Student: The target is a DUF3888 domain-containing protein from the Bacillus cereus group: MIRYLPFILESTDNKLFMCERITDIKRLGGNNRQHELTIEVVTFEQAHSPPYNLIRITLTDPPPEEIKVTNVKRKENLSIQQLNKHCRK

The starting nanobody is: QVQLVESGGGLVQPRGSLRLSCAASGFTIDDYYMSWYRQAPGKEREMVSTISYFGGLINYSDSVKGRFTISRDNAKNTVYLHMNSLKPEDTAVYYCNAFRPLFNPWGQGTQVTVSS

Predicted structure:
């Protein structure tokens, strides 16, 4: 996940986040090393405060080429049930 | 038997320095946001600093930026707060906290007093 941290921070406006996970990986054609990834994180405010927002980030990772964010979707104000679902260990 | 125990507090002169430690037992800090909070008499508890479990995200409140440094040592299961250039307004009980949605233990606190 460290490889994607700069893109996560940009896509979340440098908010605190947790519960990162890769929810989808698609191989792009060609060399088998180019992928499109979907990463979800949950953002929150200082003191663990709501709102808890789900940020879904789609990016391409075609080494050795540059990583590119291709889509960012937001789901605001997660319920406790949704938060538990996304933050399950 | 989950516990966070703060230490290193005390009385210090203005512009002095202290190093707080927070030792965790009964769980490992590896997967937790670790934070320092403080509460002065008559005030609400406020966040001082937070460090992510992946090591790339560190936040400070505006009142302590440039003076305080948070760090974590997962091998020792310990988090630190290095406090420099201390001011009387830094006087408070300092609390250690570990955070995940289903598990959010707090320490009992350590008093820091900066004489005026």
């Amino acid at each position: 996940m460290i490889r994607y941290l700069p893109f996560i921070l940009e896509s979340t406006d440098n908010k605190l986040f947790m519960c990162e996970r890769i929810t989808d990986i698609k191989r792009l054609g060609g060399n088998n090393r180019q992928h499109e990834l979907t990463i979800e994180v949950v953002t929150f405010e200082q003191a663990h405060s709501p709102p808890y927002n789900l940020i879904r980030i789609t990016l391409t990772d075609p080494p050795p080429e540059e990583i590119k964010v291709t889509n960012v979707k937001r789901k605001e104000n997660l319920s406790i049930q949704q938060l538990n679902k996304h933050c399950r260990k | 038997q989950v516990q966070l125990v703060e230490s290193g507090g005390g009385l210090v002169q203005p512009r002095g320095s202290l190093r707080l430690s927070c030792a965790a037992s009964g769980f490992t800090i590896d997967d937790y946001y670790m934070s320092w909070y403080r509460q002065a008499p008559g005030k609400e508890r406020e966040m001082v600093s937070t460090i992510s479990y992946f090591g790339g995200l560190i936040n400070y409140s505006d009142s302590v930026k440039g003076r305080f440094t948070i760090s974590r040592d997962n091998a020792k299961n310990t988090v630190y707060l290095h406090m420099n250039s201390l001011k009387p307004e830094d006087t408070a009980v300092y609390y250690c906290n570990a955070f995940r949605p289903l598990f959010n233990p707090w320490g009992q606190g350590t008093q820091v007093t900066v004489s005026s």

Tutor: All structures and binding effects here are computed rather than measured.

Student: The first round is S35->N in CDR1, on a design with no reliable pose to show the serine's contacts. How does it affect the bound state?

Tutor: It is predicted to stabilise it, and this variant becomes the current lead. N35 rests against target H48 and hydrogen-bonds to it, so the longer polar side chain probably supplies an anchor.

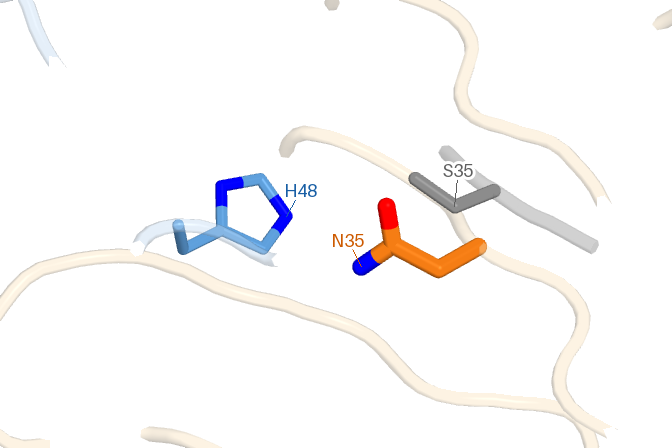
S35->N beside target H48, with the old side chain gray, the new one orange and target residues blue. The close-ups each come from a single predicted structure, whose polar contacts are dashed; the description keeps to bonds found in a majority of the models.

Student: In CDR2, Y53 lies against target M18 and E20, hydrogen-bonding to E20 and the C19 backbone. Tell me plainly whether Y53->F helps or harms.

Tutor: It harms predicted binding severely, and no dependable pose remains. Phenylalanine lacks only the hydroxyl, which suggests those hydrogen bonds hold the loop in place.

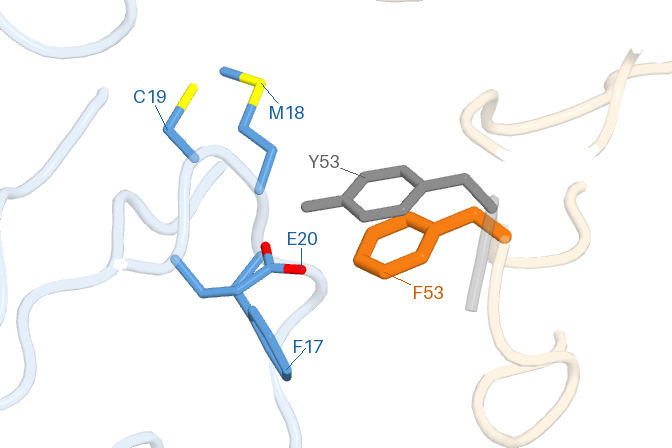
Y53->F with target F17, M18, C19 and E20.

Student: R100 in CDR3 makes no lasting contact. Suppose R100->F were present. Would the binder be poorer?

Tutor: No, it is predicted to be better, and the swap is kept. F100 settles against target C87 and R88. A neutral ring may suit that cysteine better than a flexible, charged chain does.

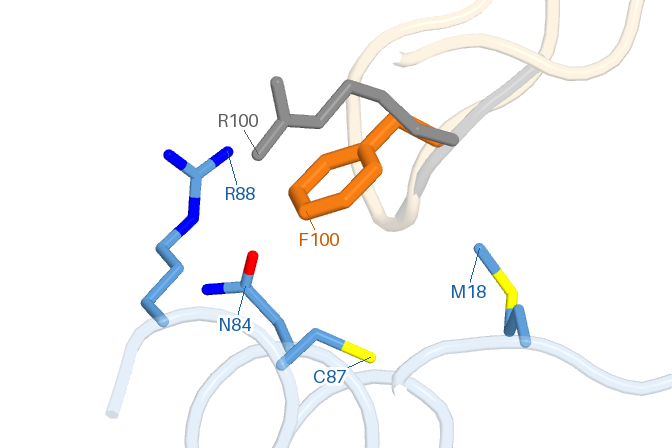
R100->F with target M18, N84, C87 and R88.

Student: Next door, P101 touches target M18, I80, L83, N84 and C87. If the current lead acquires P101->G, which way does binding move?

Tutor: Downward, the predictions say. Glycine only grazes target M18, L83 and C87. Contacts shift elsewhere, and a new salt bridge from binder D31 to target K89 does not compensate. Proline probably both fills this largely nonpolar patch and stiffens CDR3.

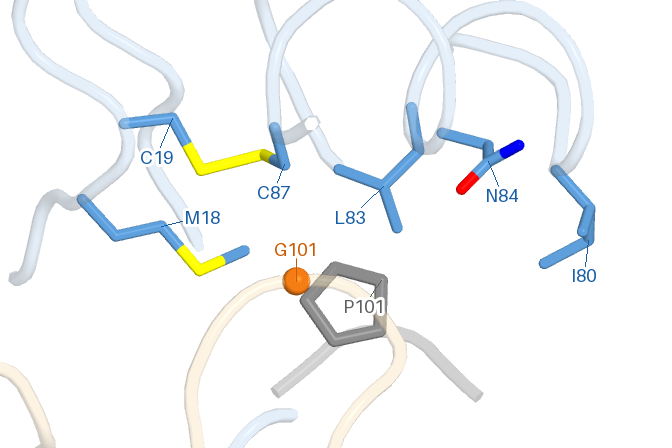
P101->G with target M18, I80, L83, N84 and C87.

Student: N59 in CDR2 just brushes target L16. Which binds more tightly, the N59->E variant or the current lead?

Tutor: The variant, as modelled, so it takes over. E59 lies against target L16 and Q46, and binder M47 now meets target A47. No salt bridge appears, so reach may matter more than charge.

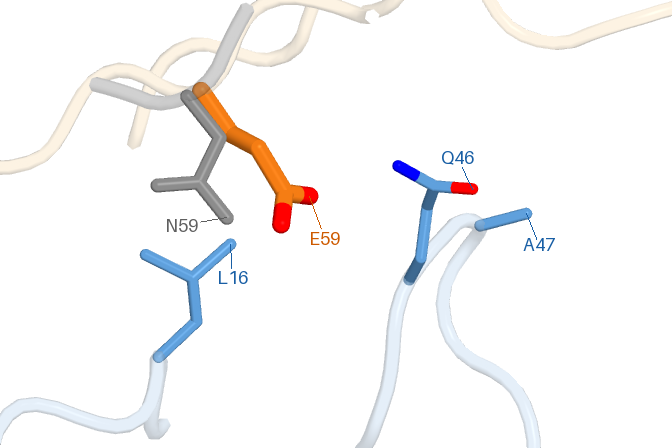
N59->E with target L16, Q46 and A47.

Student: Binder P101 now touches target M18, L83, N84 and C87, while binder L102 touches target I80 and N84. Characterise the outcome of P101->S with L102->S.

Tutor: Greatly impaired predicted binding. S101 hydrogen-bonds to target N84 and still meets C87 but loses M18 and L83, while S102 hardly reaches target N84. Lost nonpolar packing is the likely cost, though neither swap can be blamed alone.

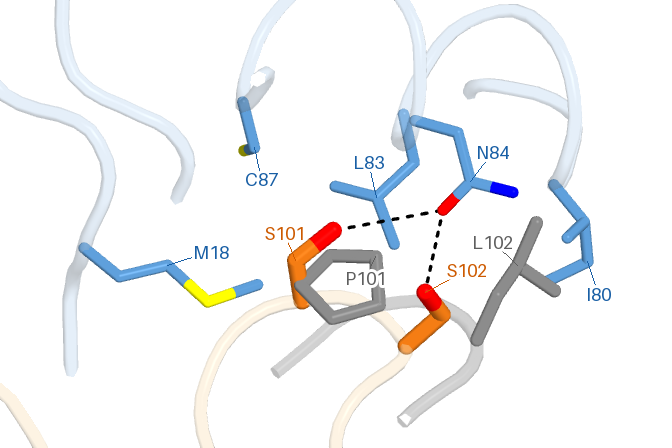
P101->S and L102->S with target M18, I80, L83, N84 and C87.

Student: Y33 in CDR1 contacts target F17, F44 and H48 and hydrogen-bonds to the F17 backbone. What does Y33->F do to the bound state?

Tutor: The modelled complex is destabilised, so the lead is unchanged. F33 sits against target M18, F44 and H48, but the backbone bond is gone, and binder Y53 loses target M18. These losses may explain the drop.

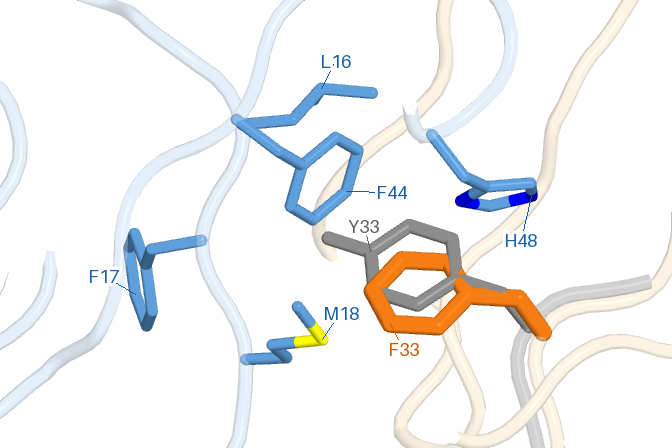
Y33->F with target F17, M18, F44 and H48.

Student: Does Y33->L, replacing that same tyrosine, help or harm?

Tutor: It harms, and by a large predicted margin. The binder has no convincing placement, so contacts cannot show why. Leucine may lack the flat surface needed against target F44 and H48.

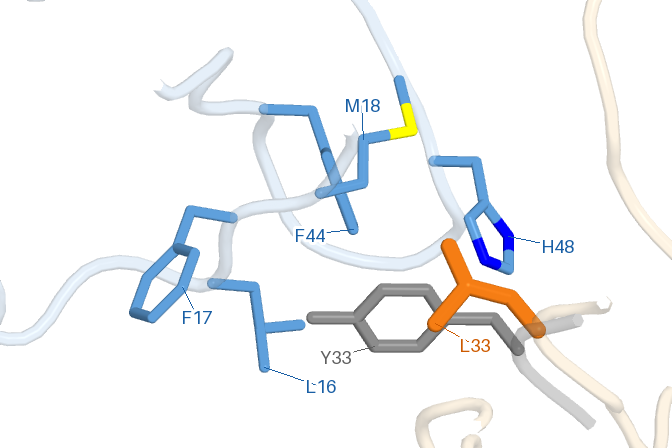
Y33->L with target F17, M18, F44 and H48.

Student: Binder F100 currently rests on target C87. Would F100->M make a poorer binder?

Tutor: Yes, a far poorer one is expected. Methionine finds no stable contact, binder P101 loses target N84 and C87, and binder L102 loses target I80. The rigid ring seems to help seat this whole stretch of CDR3.

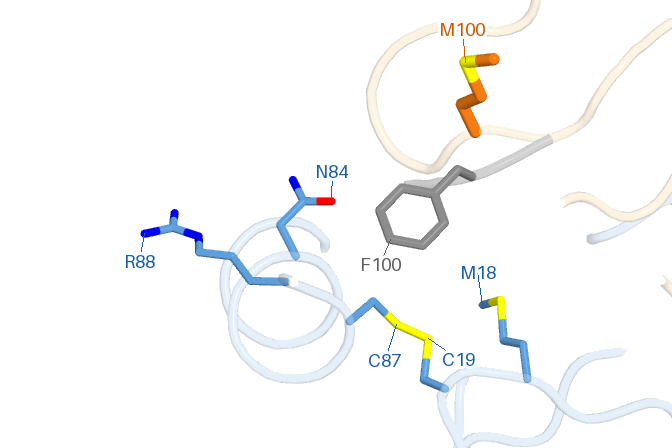
F100->M with target M18, C19, N84, C87 and R88.

Student: Binder Y33 still meets target F17, F44 and H48, while G55 in CDR2 has no regular partner. With Y33->F and G55->H together, where does binding go?

Tutor: Upward in the predictions, and both swaps are carried forward. F33 again meets target M18, F44 and H48, and H55 reaches target I2. Binder F54, T50 and D31 gain contacts with target M1, L16 and K89, respectively. Since Y33->F alone fares worse, G55->H probably drives the gain by extending the interface to the target's N-terminus.

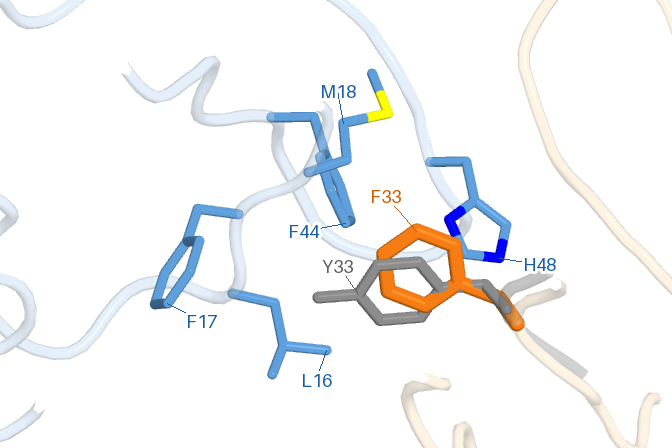
Y33->F with target L16, F17, M18, F44 and H48.

Student: Binder F33 touches target M18, F44 and H48, and binder P101 touches target M18, L83 and C87. Which binds more tightly, a variant with F33->S and P101->F, or the current lead?

Tutor: The lead, by a wide computed margin. The variant has no trustworthy pose. Serine may leave a gap and phenylalanine may crowd the proline's site, but their effects cannot be separated.

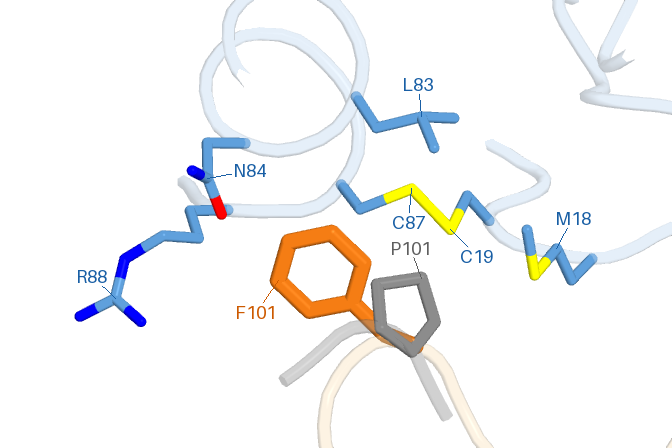
P101->F with target M18, C19, L83, N84 and C87.

Student: F99 in CDR3 leans on target H48. Characterise the outcome of F99->R.

Tutor: Predicted binding is badly impaired, with no clear pose. Trading an aromatic ring for a positive charge plausibly disrupts the packing around that histidine.

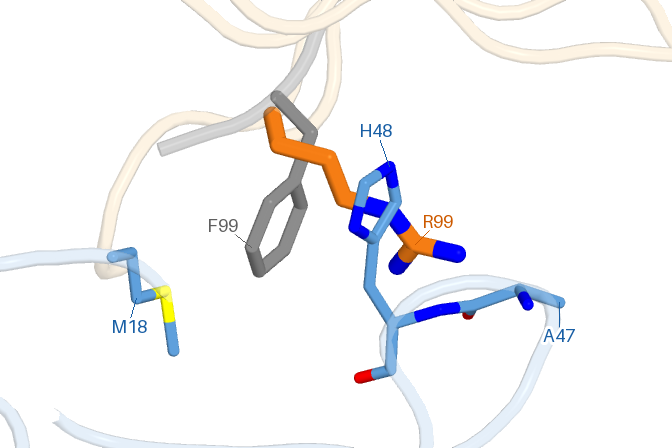
F99->R laid onto the earlier design's pose, with target M18, A47 and H48.

Student: D31 in CDR1 hydrogen-bonds through its backbone to target K89. How does D31->Q affect the bound state?

Tutor: It is essentially unaltered in the model, and the lead keeps aspartate. Q31 also hydrogen-bonds to target K89, so the negative charge looks dispensable.

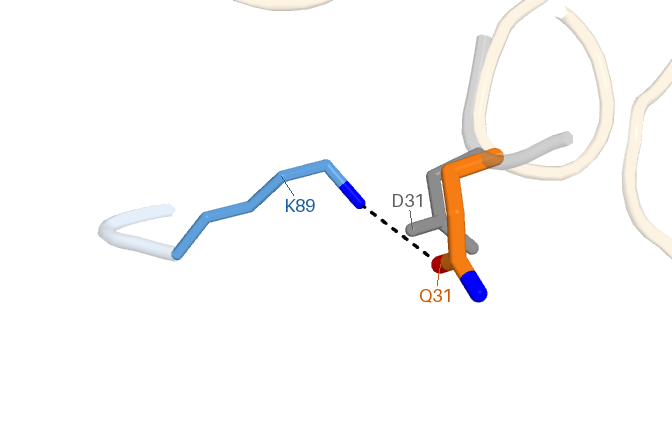
D31->Q with target K89.

Student: Binder N35 hydrogen-bonds to target H48, and T50 in CDR2 touches target L16. Does N35->Y with T50->F help or harm?

Tutor: The pair is predicted to do great harm. Y35 meets target A47 and H48, bonding to the H48 backbone, and F50 still touches target L16. Binder Y37 and N97 gain hydrogen bonds, but binder F33 loses target H48, and binder L57 loses target L5 and F17. The added bulk may push neighbours out of place, which the extra bonds apparently cannot offset.

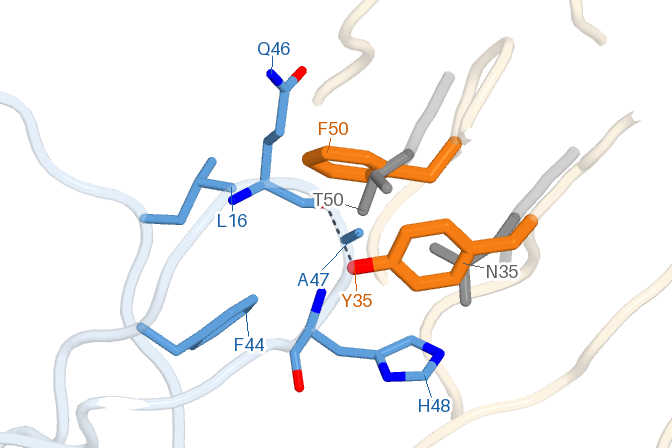
N35->Y and T50->F with target L16, F44, Q46, A47 and H48.

Student: Binder L102 now touches only target N84. Would L102->T make a poorer binder?

Tutor: No, it is predicted to be about as good, and leucine stays. Threonine keeps that contact, suggesting that a large nonpolar side chain is unnecessary here.

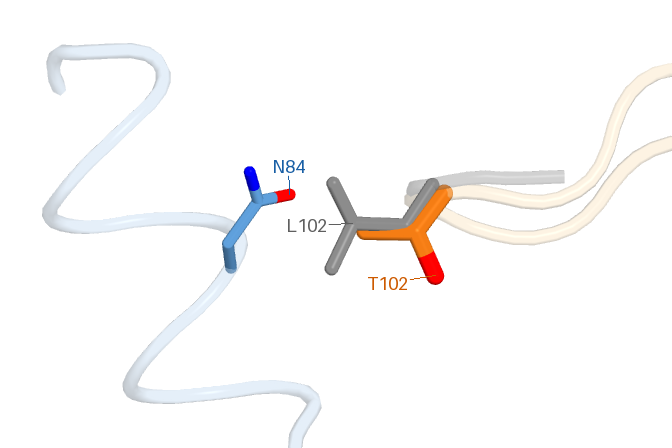
L102->T with target N84.

Student: Binder D31 bonds to target K89, and binder Y53 to target C19 and E20. If the lead acquires D31->G and Y53->F, which way does binding move?

Tutor: Sharply downward, by prediction, leaving no reliable pose. Y53->F does the same alone in an earlier round, so the missing hydroxyl could be explanation enough. The glycine's share is unknown.

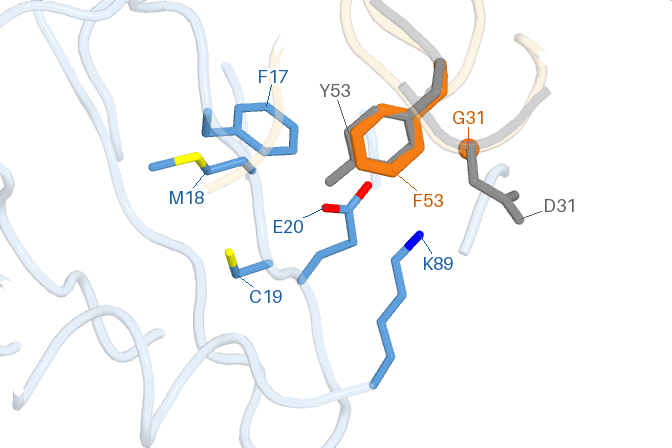
D31->G and Y53->F with target M18, C19, E20 and K89.

Student: Binder H55 touches target I2, and binder F100 now touches target C19, C87 and K89. Which binds more tightly, a variant with H55->Y and F100->W, or the current lead?

Tutor: The lead is expected to. Both new rings keep those partners and add backbone hydrogen bonds, Y55 to target I2 and W100 to target C87. However, binder P101 loses target C87 while gaining N84, which hints at a less favorable seating of CDR3.

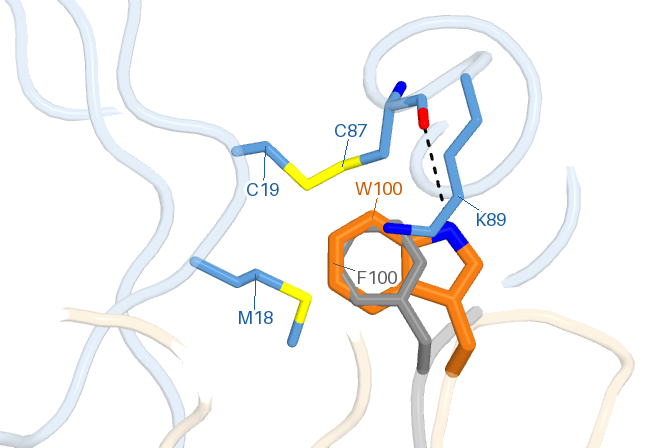
F100->W with target M18, C19, C87 and K89.

Student: Characterise the outcome of H55->Y alone, replacing the histidine that rests on target I2.

Tutor: Predicted binding is about unchanged, so histidine stays. Y55 touches target M1, I2 and L5 and bonds to the I2 backbone, without evident benefit. This points to the tryptophan as the likely liability in the previous pair.

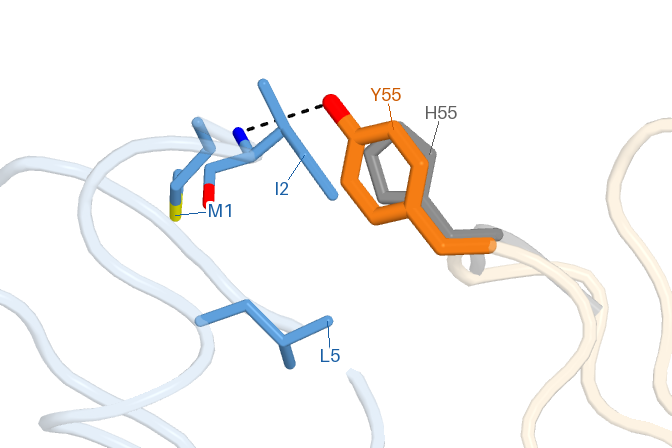
H55->Y with target M1, I2 and L5.

Student: Which design comes out best overall?

Tutor: The one carrying Y33->F, S35->N, G55->H, N59->E and R100->F. It has a confidently modelled interface and far better predicted binding than the start. Its sequence is: QVQLVESGGGLVQPRGSLRLSCAASGFTIDDYFMNWYRQAPGKEREMVSTISYFHGLIEYSDSVKGRFTISRDNAKNTVYLHMNSLKPEDTAVYYCNAFFPLFNPWGQGTQVTVSS

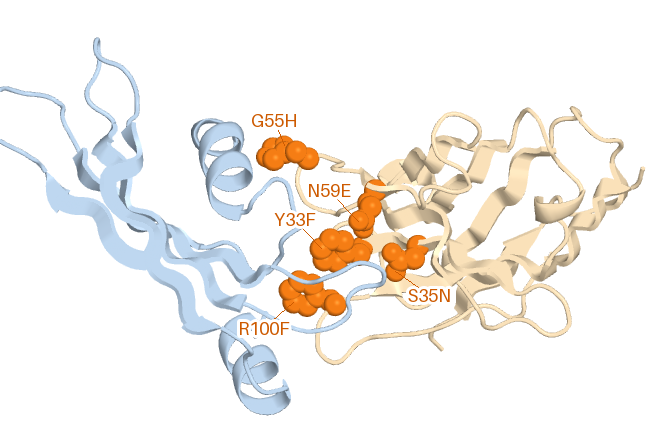
The whole final complex, with the target pale blue, the binder pale orange and side chains that differ from the start as orange spheres.

Student: What does this target want from a binder?

Tutor: The predictions favor surrounding target H48 with asparagine at binder position 35 and aromatic rings at 33 and 99. In CDR2 they favor tyrosine at 53, with its hydroxyl available to target C19 and E20, histidine or tyrosine at 55 against target I2, and glutamate at 59 beside target L16. In CDR3 they favor phenylalanine at 100 and proline at 101 around target C87. Binder positions 31 and 102 tolerate glutamine and threonine, respectively.

They argue against removing the binder's hydroxyl at 53, giving up the rings at 33, 99 or 100, replacing the proline at 101, enlarging 35 and 50 together, and probably tryptophan at 100. Extra hydrogen bonds appear to be a poor trade when they disturb the existing packing.